Mutations in a nanobody against a PRC-barrel domain-containing protein

The starting design is a nanobody (VHH) of 121 residues that sits against its target through all three CDR loops and part of its framework. The target is a PRC-barrel domain-containing protein from unclassified Spirochaetota, and the sequence used may be a single domain of it.

Target: MADFTFNGKILKNRTGQKMGEIDRTFIRAWNSSKLGEIDRKSIRNAQSKKVAEFDGKVVKDDLGNKLAAIQDIQKLIEGPTGMPLVAMWYFFVRK

Starting design: QVQLVESGGGLVQAGGSLRLSCAASGYTISTLAVGWFRQAPGKEREGVAAMRISDGLTLYADSVKGRFTISRDKGKNTVYLQMDSLKPEDTATYYCAASQYLGFAEGDTQWGQGTQVTVSS

Predicted complex (target, then binder):
Amino acid sequence: MADFTFNGKILKNRTGQKMGEIDRTFIRAWNSSKLGEIDRKSIRNAQSKKVAEFDGKVVKDDLGNKLAAIQDIQKLIEGPTGMPLVAMWYFFVRK
Amino acid sequence: QVQLVESGGGLVQAGGSLRLSCAASGYTISTLAVGWFRQAPGKEREGVAAMRISDGLTLYADSVKGRFTISRDKGKNTVYLQMDSLKPEDTATYYCAASQYLGFAEGDTQWGQGTQVTVSS
Repeated sequence: MADFTFNGKILKNRTGQKMGEIDRTFIRAWNSSKLGEIDRKSIRNAQSKKVAEFDGKVVKDDLGNKLAAIQDIQKLIEGPTGMPLVAMWYFFVRK
Repeated sequence: QVQLVESGGGLVQAGGSLRLSCAASGYTISTLAVGWFRQAPGKEREGVAAMRISDGLTLYADSVKGRFTISRDKGKNTVYLQMDSLKPEDTATYYCAASQYLGFAEGDTQWGQGTQVTVSS
């Protein structure tokens, strides 16, 4: 059983509590505050600076260091795969 | 578990400044985010500012952007909220929070007892 669920818009923890959401390309937390955004294959912070990218298999930081493989993210978060899932992991689950 | 002790609240005139402190004892390896929430009478608790410890990623409520700054003293396990240009609308009990995740879900989060901030017009 995954520790988190993502329905394509809202990320929830194991007890069903909302942790965050995606609004089009914007990643938002409580109070609808913007944490960042998706720009094609890039993840950007609230100042539009690239902080990560995802090539379909691997998430890397802005220096090219591997952060995660998509399979490892999929073990943590159940839901539709793609850039939104990676962004939910990056902002809310990543240690 | 982590214990959180807030300080620095008080009464201040509009336009003034306060700095809140949150001393944390025993941050565990599972504590990944710290933050400040507030609750005014008759309202739900709302997030004000948060920081992910590993990389310093910050988040602010739109109502406080440009006026409030979250920061951390890595050596003292202390989190600060610098509050500038205070308005009467900022009057609330302010709570320090430590959470396993940046989403601050209830089951993942430990709370302090709160400190009162009152901004007079």

Numbering runs sequentially along each chain and follows no antibody scheme. All structures and outcomes are computed, so every statement about binding is a prediction from a modelled interface, not a measurement.

The binder's F37, A50, L59 and F104 gather around target W30. In CDR2, R52, S54 and D55 make polar contacts with the target's C-terminal stretch, from Y90 to K95. In CDR3, Y101 lies against target F4, M19 and V93, while A105 and G107 meet target Q17. Each new design is made from, and compared with, the best so far, called the working design.

The first design changes L to F at position 32, in CDR1, and is predicted to be severely damaging. The leucine rests against target K95, whereas the variant has no reliable bound pose. A rigid ring may fit poorly beside that lysine.

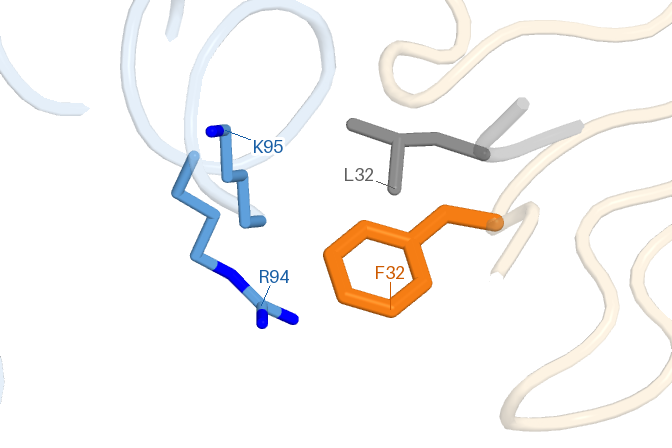
L to F at position 32 beside target R94 and K95, with the old side chain gray, the new one orange and target residues blue, as in every close-up. Dashes in these pictures mark polar contacts in a single prediction; the description keeps to bonds found in a majority of the models.

Changing L to F at position 57, in CDR2, together with G to L at position 107, in CDR3, is predicted to do major damage. Beforehand, L57 packs against target F91 and the G107 backbone hydrogen-bonds to target Q17. Afterwards the complex cannot be placed with confidence. Both mutations add bulk, but neither can be singled out as the cause.

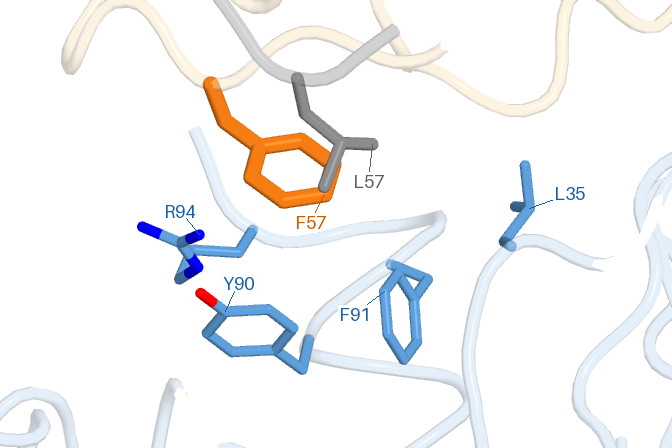
L to F at position 57, with target L35, Y90, F91 and R94.

E to T at position 106, in CDR3, is also predicted to be highly damaging. The glutamate only grazes target Q17, yet the shorter, uncharged threonine leaves no dependable pose. So slight a contact does not explain the loss.

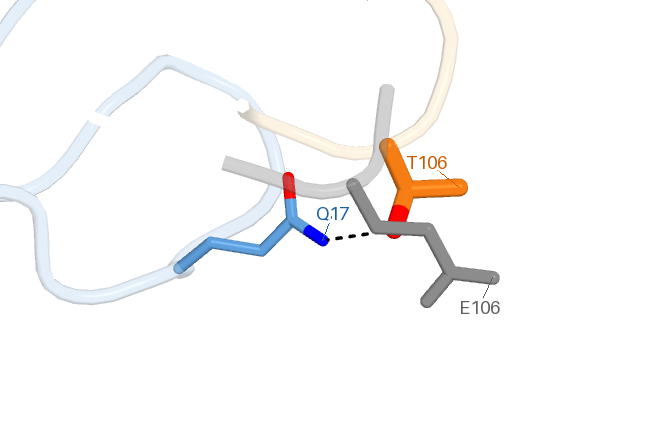
E to T at position 106, with target Q17.

For L to P at position 102, in CDR3, the prediction is heavy damage. The leucine packs against target L35 and its backbone hydrogen-bonds to target W30, but the proline variant has no trustworthy pose. Proline lacks a backbone NH and restricts the chain, which may disturb the loop here.

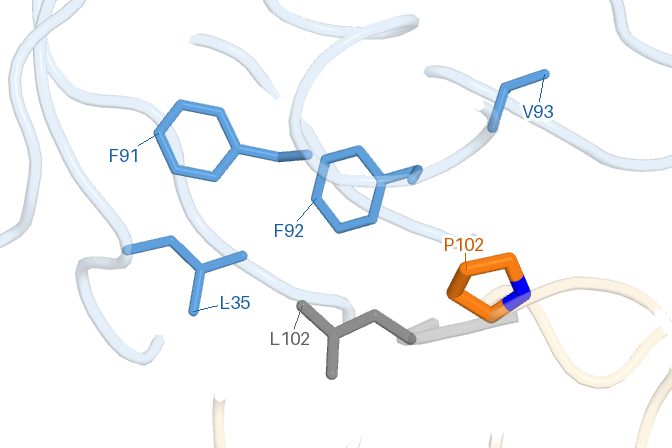
L to P at position 102, with target L35, F91, F92 and V93.

L to F at position 102 is predicted to be advantageous. The phenylalanine keeps the contact with target L35 and also packs against F92 in the target's helix. A hydrogen bond to the F92 backbone replaces the one to W30, and binder D108 gains a hydrogen bond to target N13. The larger ring probably fills this hydrophobic patch better. This becomes the working design.

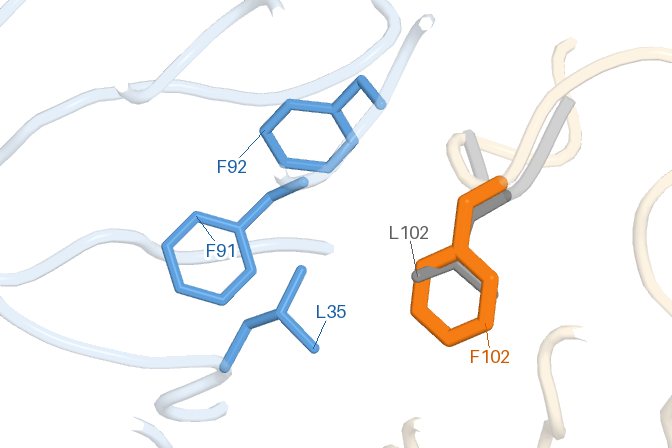
L to F at position 102, with target L35, F91 and F92.

A design with L to Y at position 59, in CDR2, is predicted to be damaging. The tyrosine retains the leucine's contacts with target W30, S33 and L35 and reaches K34 and A46 as well. Other contacts form elsewhere, but binder L32, L57 and A105 lose their packing against target K95, L35 and Q17, respectively. The ring may gain its reach by shifting the rest of the interface, and L59 is kept.

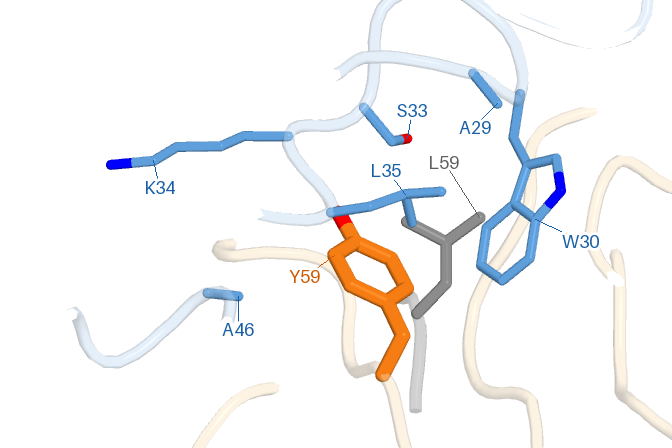
L to Y at position 59, with target A29, W30, S33, K34, L35 and A46.

G to D at position 107 is predicted to be tolerated, with essentially no change. The backbone hydrogen bond to target Q17 persists, and the aspartate adds packing against Q17 and hydrogen bonds to target T15 and Q17. The cost of stripping water from a charged group may offset these contacts. The working design keeps its glycine.

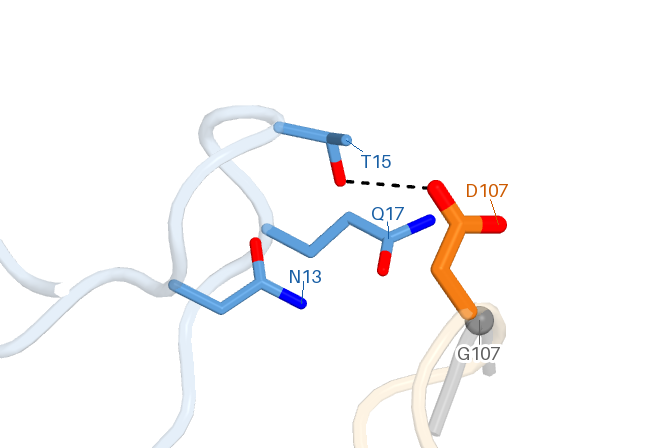
G to D at position 107, with target N13, T15 and Q17.

Damage is predicted for S to W at position 54, in CDR2. The serine hydrogen-bonds to the backbone of target K95, whereas the tryptophan lies against target R94. Binder Y101 gains contact with K95, but the salt bridge from binder D55 to R94 disappears. The large ring seems to disrupt a polar arrangement that a small side chain leaves intact.

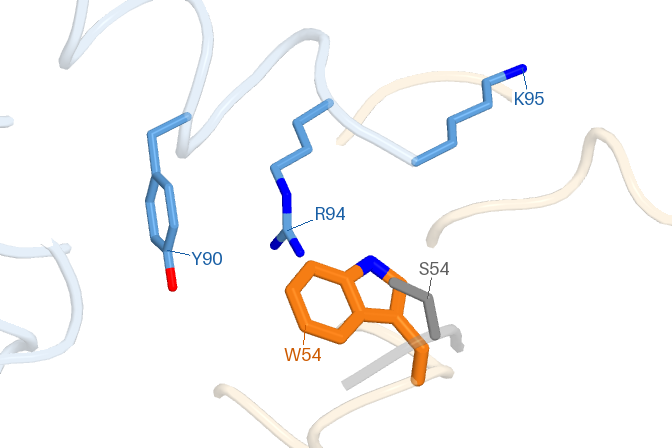
S to W at position 54, with target Y90, R94 and K95.

Combining T to D at position 31, in CDR1, with E to T at position 106 is predicted to be advantageous. T31 has no stable target contact, while D31 just brushes target K95, whose positive charge may suit it. T106 grazes target Q17 much as the glutamate does. Binder R52 gains a hydrogen bond to the target R94 backbone, and Y101 takes over from L32 in packing against K95.

The mutation at position 106 is predicted to be highly damaging alone in the starting design, but here both D31 and F102 accompany it. Its effect apparently depends on context, and neither new mutation can be credited separately. Both pass into the working design.

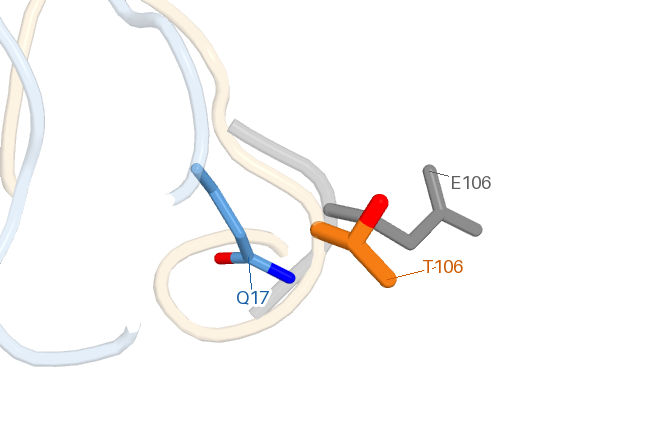
E to T at position 106, one of this design's two mutations, with target Q17.

R to F at position 52, in CDR2, is predicted to be severely damaging. Although it sits near the like charge of target R94, the arginine hydrogen-bonds to the backbone of target Y90 and R94. Phenylalanine cannot donate those bonds, and no convincing pose remains. The bonds probably outweigh any repulsion.

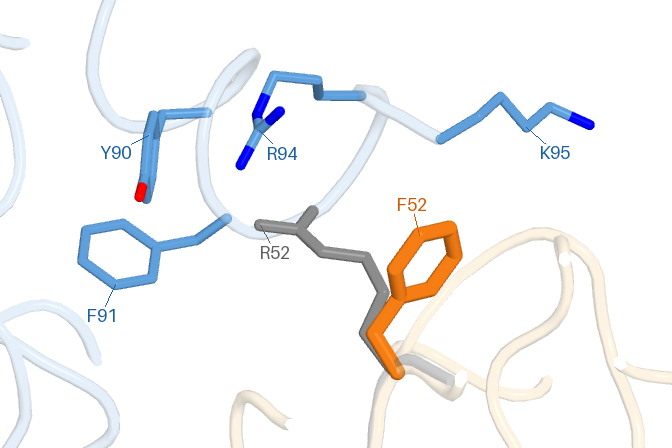
R to F at position 52, laid onto the earlier design's pose, with target Y90, F91, R94 and K95.

With S to Y at position 54, the predicted damage is large. Like serine, the tyrosine hydrogen-bonds to the target K95 backbone, and it adds a hydrogen bond to R94 and packing against both residues. These contacts do not account for the result, though bulk may again be the difficulty.

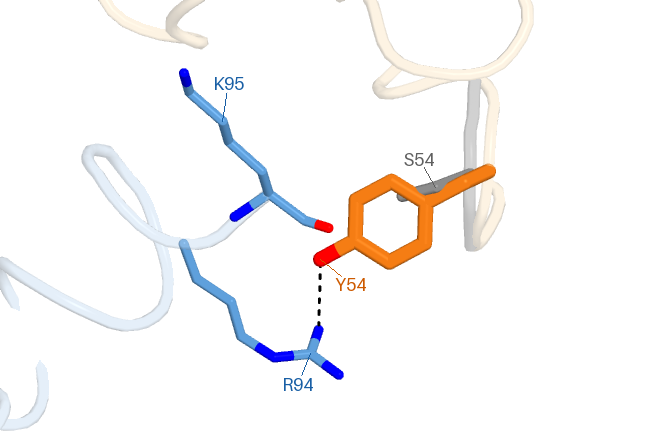
S to Y at position 54, with target R94 and K95.

F to R at position 102 is predicted to be very damaging. The phenylalanine sits against target L35 and F92, and the arginine variant yields no reliable pose. A positive charge is probably ill suited to this hydrophobic patch, especially with target R94 and K95 nearby.

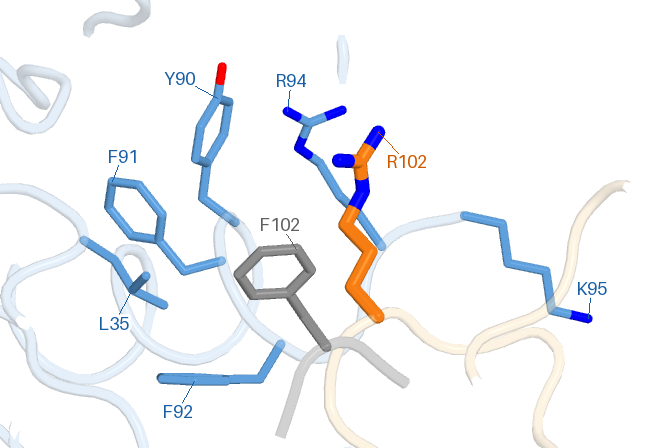
F to R at position 102, with target L35, Y90, F91, F92, R94 and K95.

The mutation of D to E at position 55, in CDR2, is predicted to cause severe damage. The aspartate forms the salt bridge with target R94. Glutamate has the same charge and only one more methylene, yet the bound pose becomes uncertain, suggesting that side-chain length matters here.

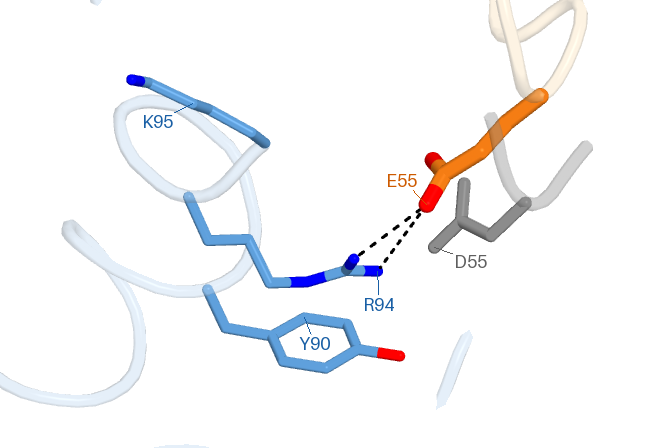
D to E at position 55, with target Y90, R94 and K95.

S to K at position 54 is predicted to be strongly damaging. The hydrogen bond to the target K95 backbone gives way to a glancing contact, although binder L59 picks up target A29. Repulsion from R94 and K95 may contribute, but what lysine shares with tryptophan and tyrosine is that it is much larger than serine.

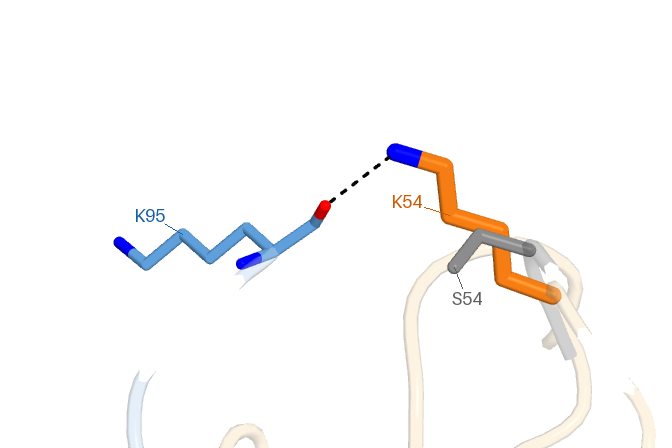
S to K at position 54, with target K95.

Heavy damage is likewise predicted for F to I at position 104, in CDR3. In the working design the phenylalanine only skims target W30, and the isoleucine instead packs against target Q17 and M19. Binder F37 and A50 lose contact with W30, and L59 with target S33. The ring may therefore help hold the surface that receives W30 in shape.

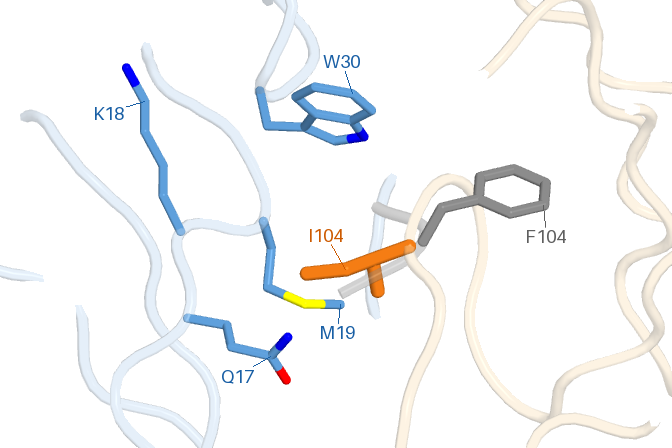
F to I at position 104, with target Q17, K18, M19 and W30.

D to L at position 108, in CDR3, is predicted to be highly damaging. The aspartate lightly touches target N13 and M19, while the leucine makes no lasting contact. Binder A50 also loses target W30, and G107 loses its backbone hydrogen bond to target Q17. A small polar side chain may help position this part of the loop.

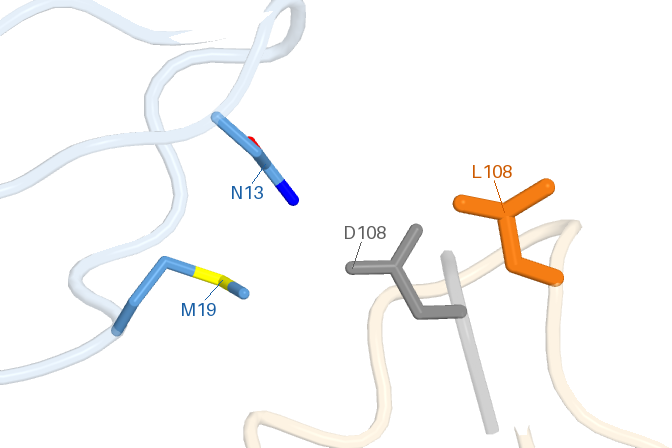
D to L at position 108, with target N13 and M19.

T to I at position 109, in CDR3, is predicted to be advantageous. Neither side chain has a stable contact with the target. Elsewhere, binder Y60 regains a backbone hydrogen bond to target S33, and F102 stops packing against target F92. The contacts offer no clear explanation, so any benefit is presumably indirect, perhaps through loop shape. The mutation is carried forward.

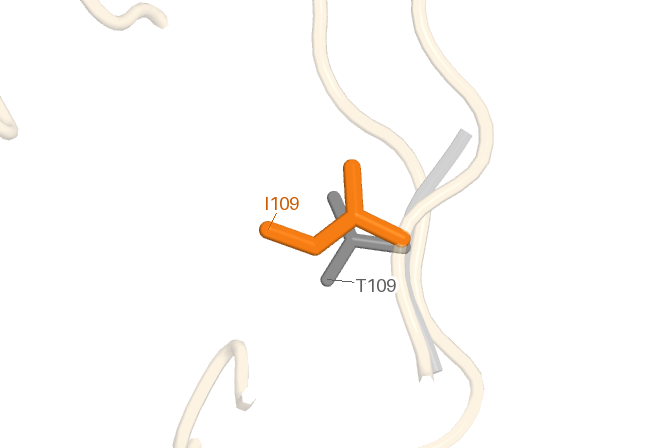
T to I at position 109, with no target residue close enough to be drawn.

That design is the best overall. It carries D31, F102, T106 and I109, has a confidently modelled interface, and is predicted to bind far better than the starting design.

Final design: QVQLVESGGGLVQAGGSLRLSCAASGYTISDLAVGWFRQAPGKEREGVAAMRISDGLTLYADSVKGRFTISRDKGKNTVYLQMDSLKPEDTATYYCAASQYFGFATGDIQWGQGTQVTVSS

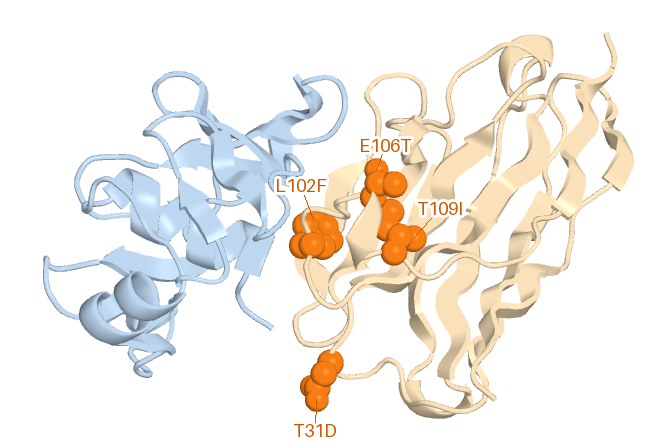
The whole final complex, with the target pale blue, the binder pale orange and the side chains that differ from the start as orange spheres.

Against this target, the predictions favor a hydrophobic center bordered by closely fitted polar contacts. Binder F37, A50 and L59 pack against target W30, L57 against L35 and F91, and Y101 against F4, M19, V93 and K95. Phenylalanine is preferred at position 102, where it meets target L35 and hydrogen-bonds to the F92 backbone, and at position 104, which appears to support the W30 site.

Near target R94 and K95, the predictions favor arginine at binder position 52 for hydrogen bonds to the target backbone, a small serine at 54 and the short acid aspartate at 55. Beside target N13 and Q17, they favor aspartate at 108 and accept glycine or aspartate at 107. D31 and T106 are supported only as a pair alongside F102, and I109 appears to help from outside the interface.

The predictions argue against phenylalanine at binder positions 32 and 52, tyrosine at 59, large side chains at 54, glutamate at 55, proline or arginine at 102, isoleucine at 104 and leucine at 108. Added contacts alone do not reliably improve predicted binding, and residues that scarcely touch the target can still matter greatly.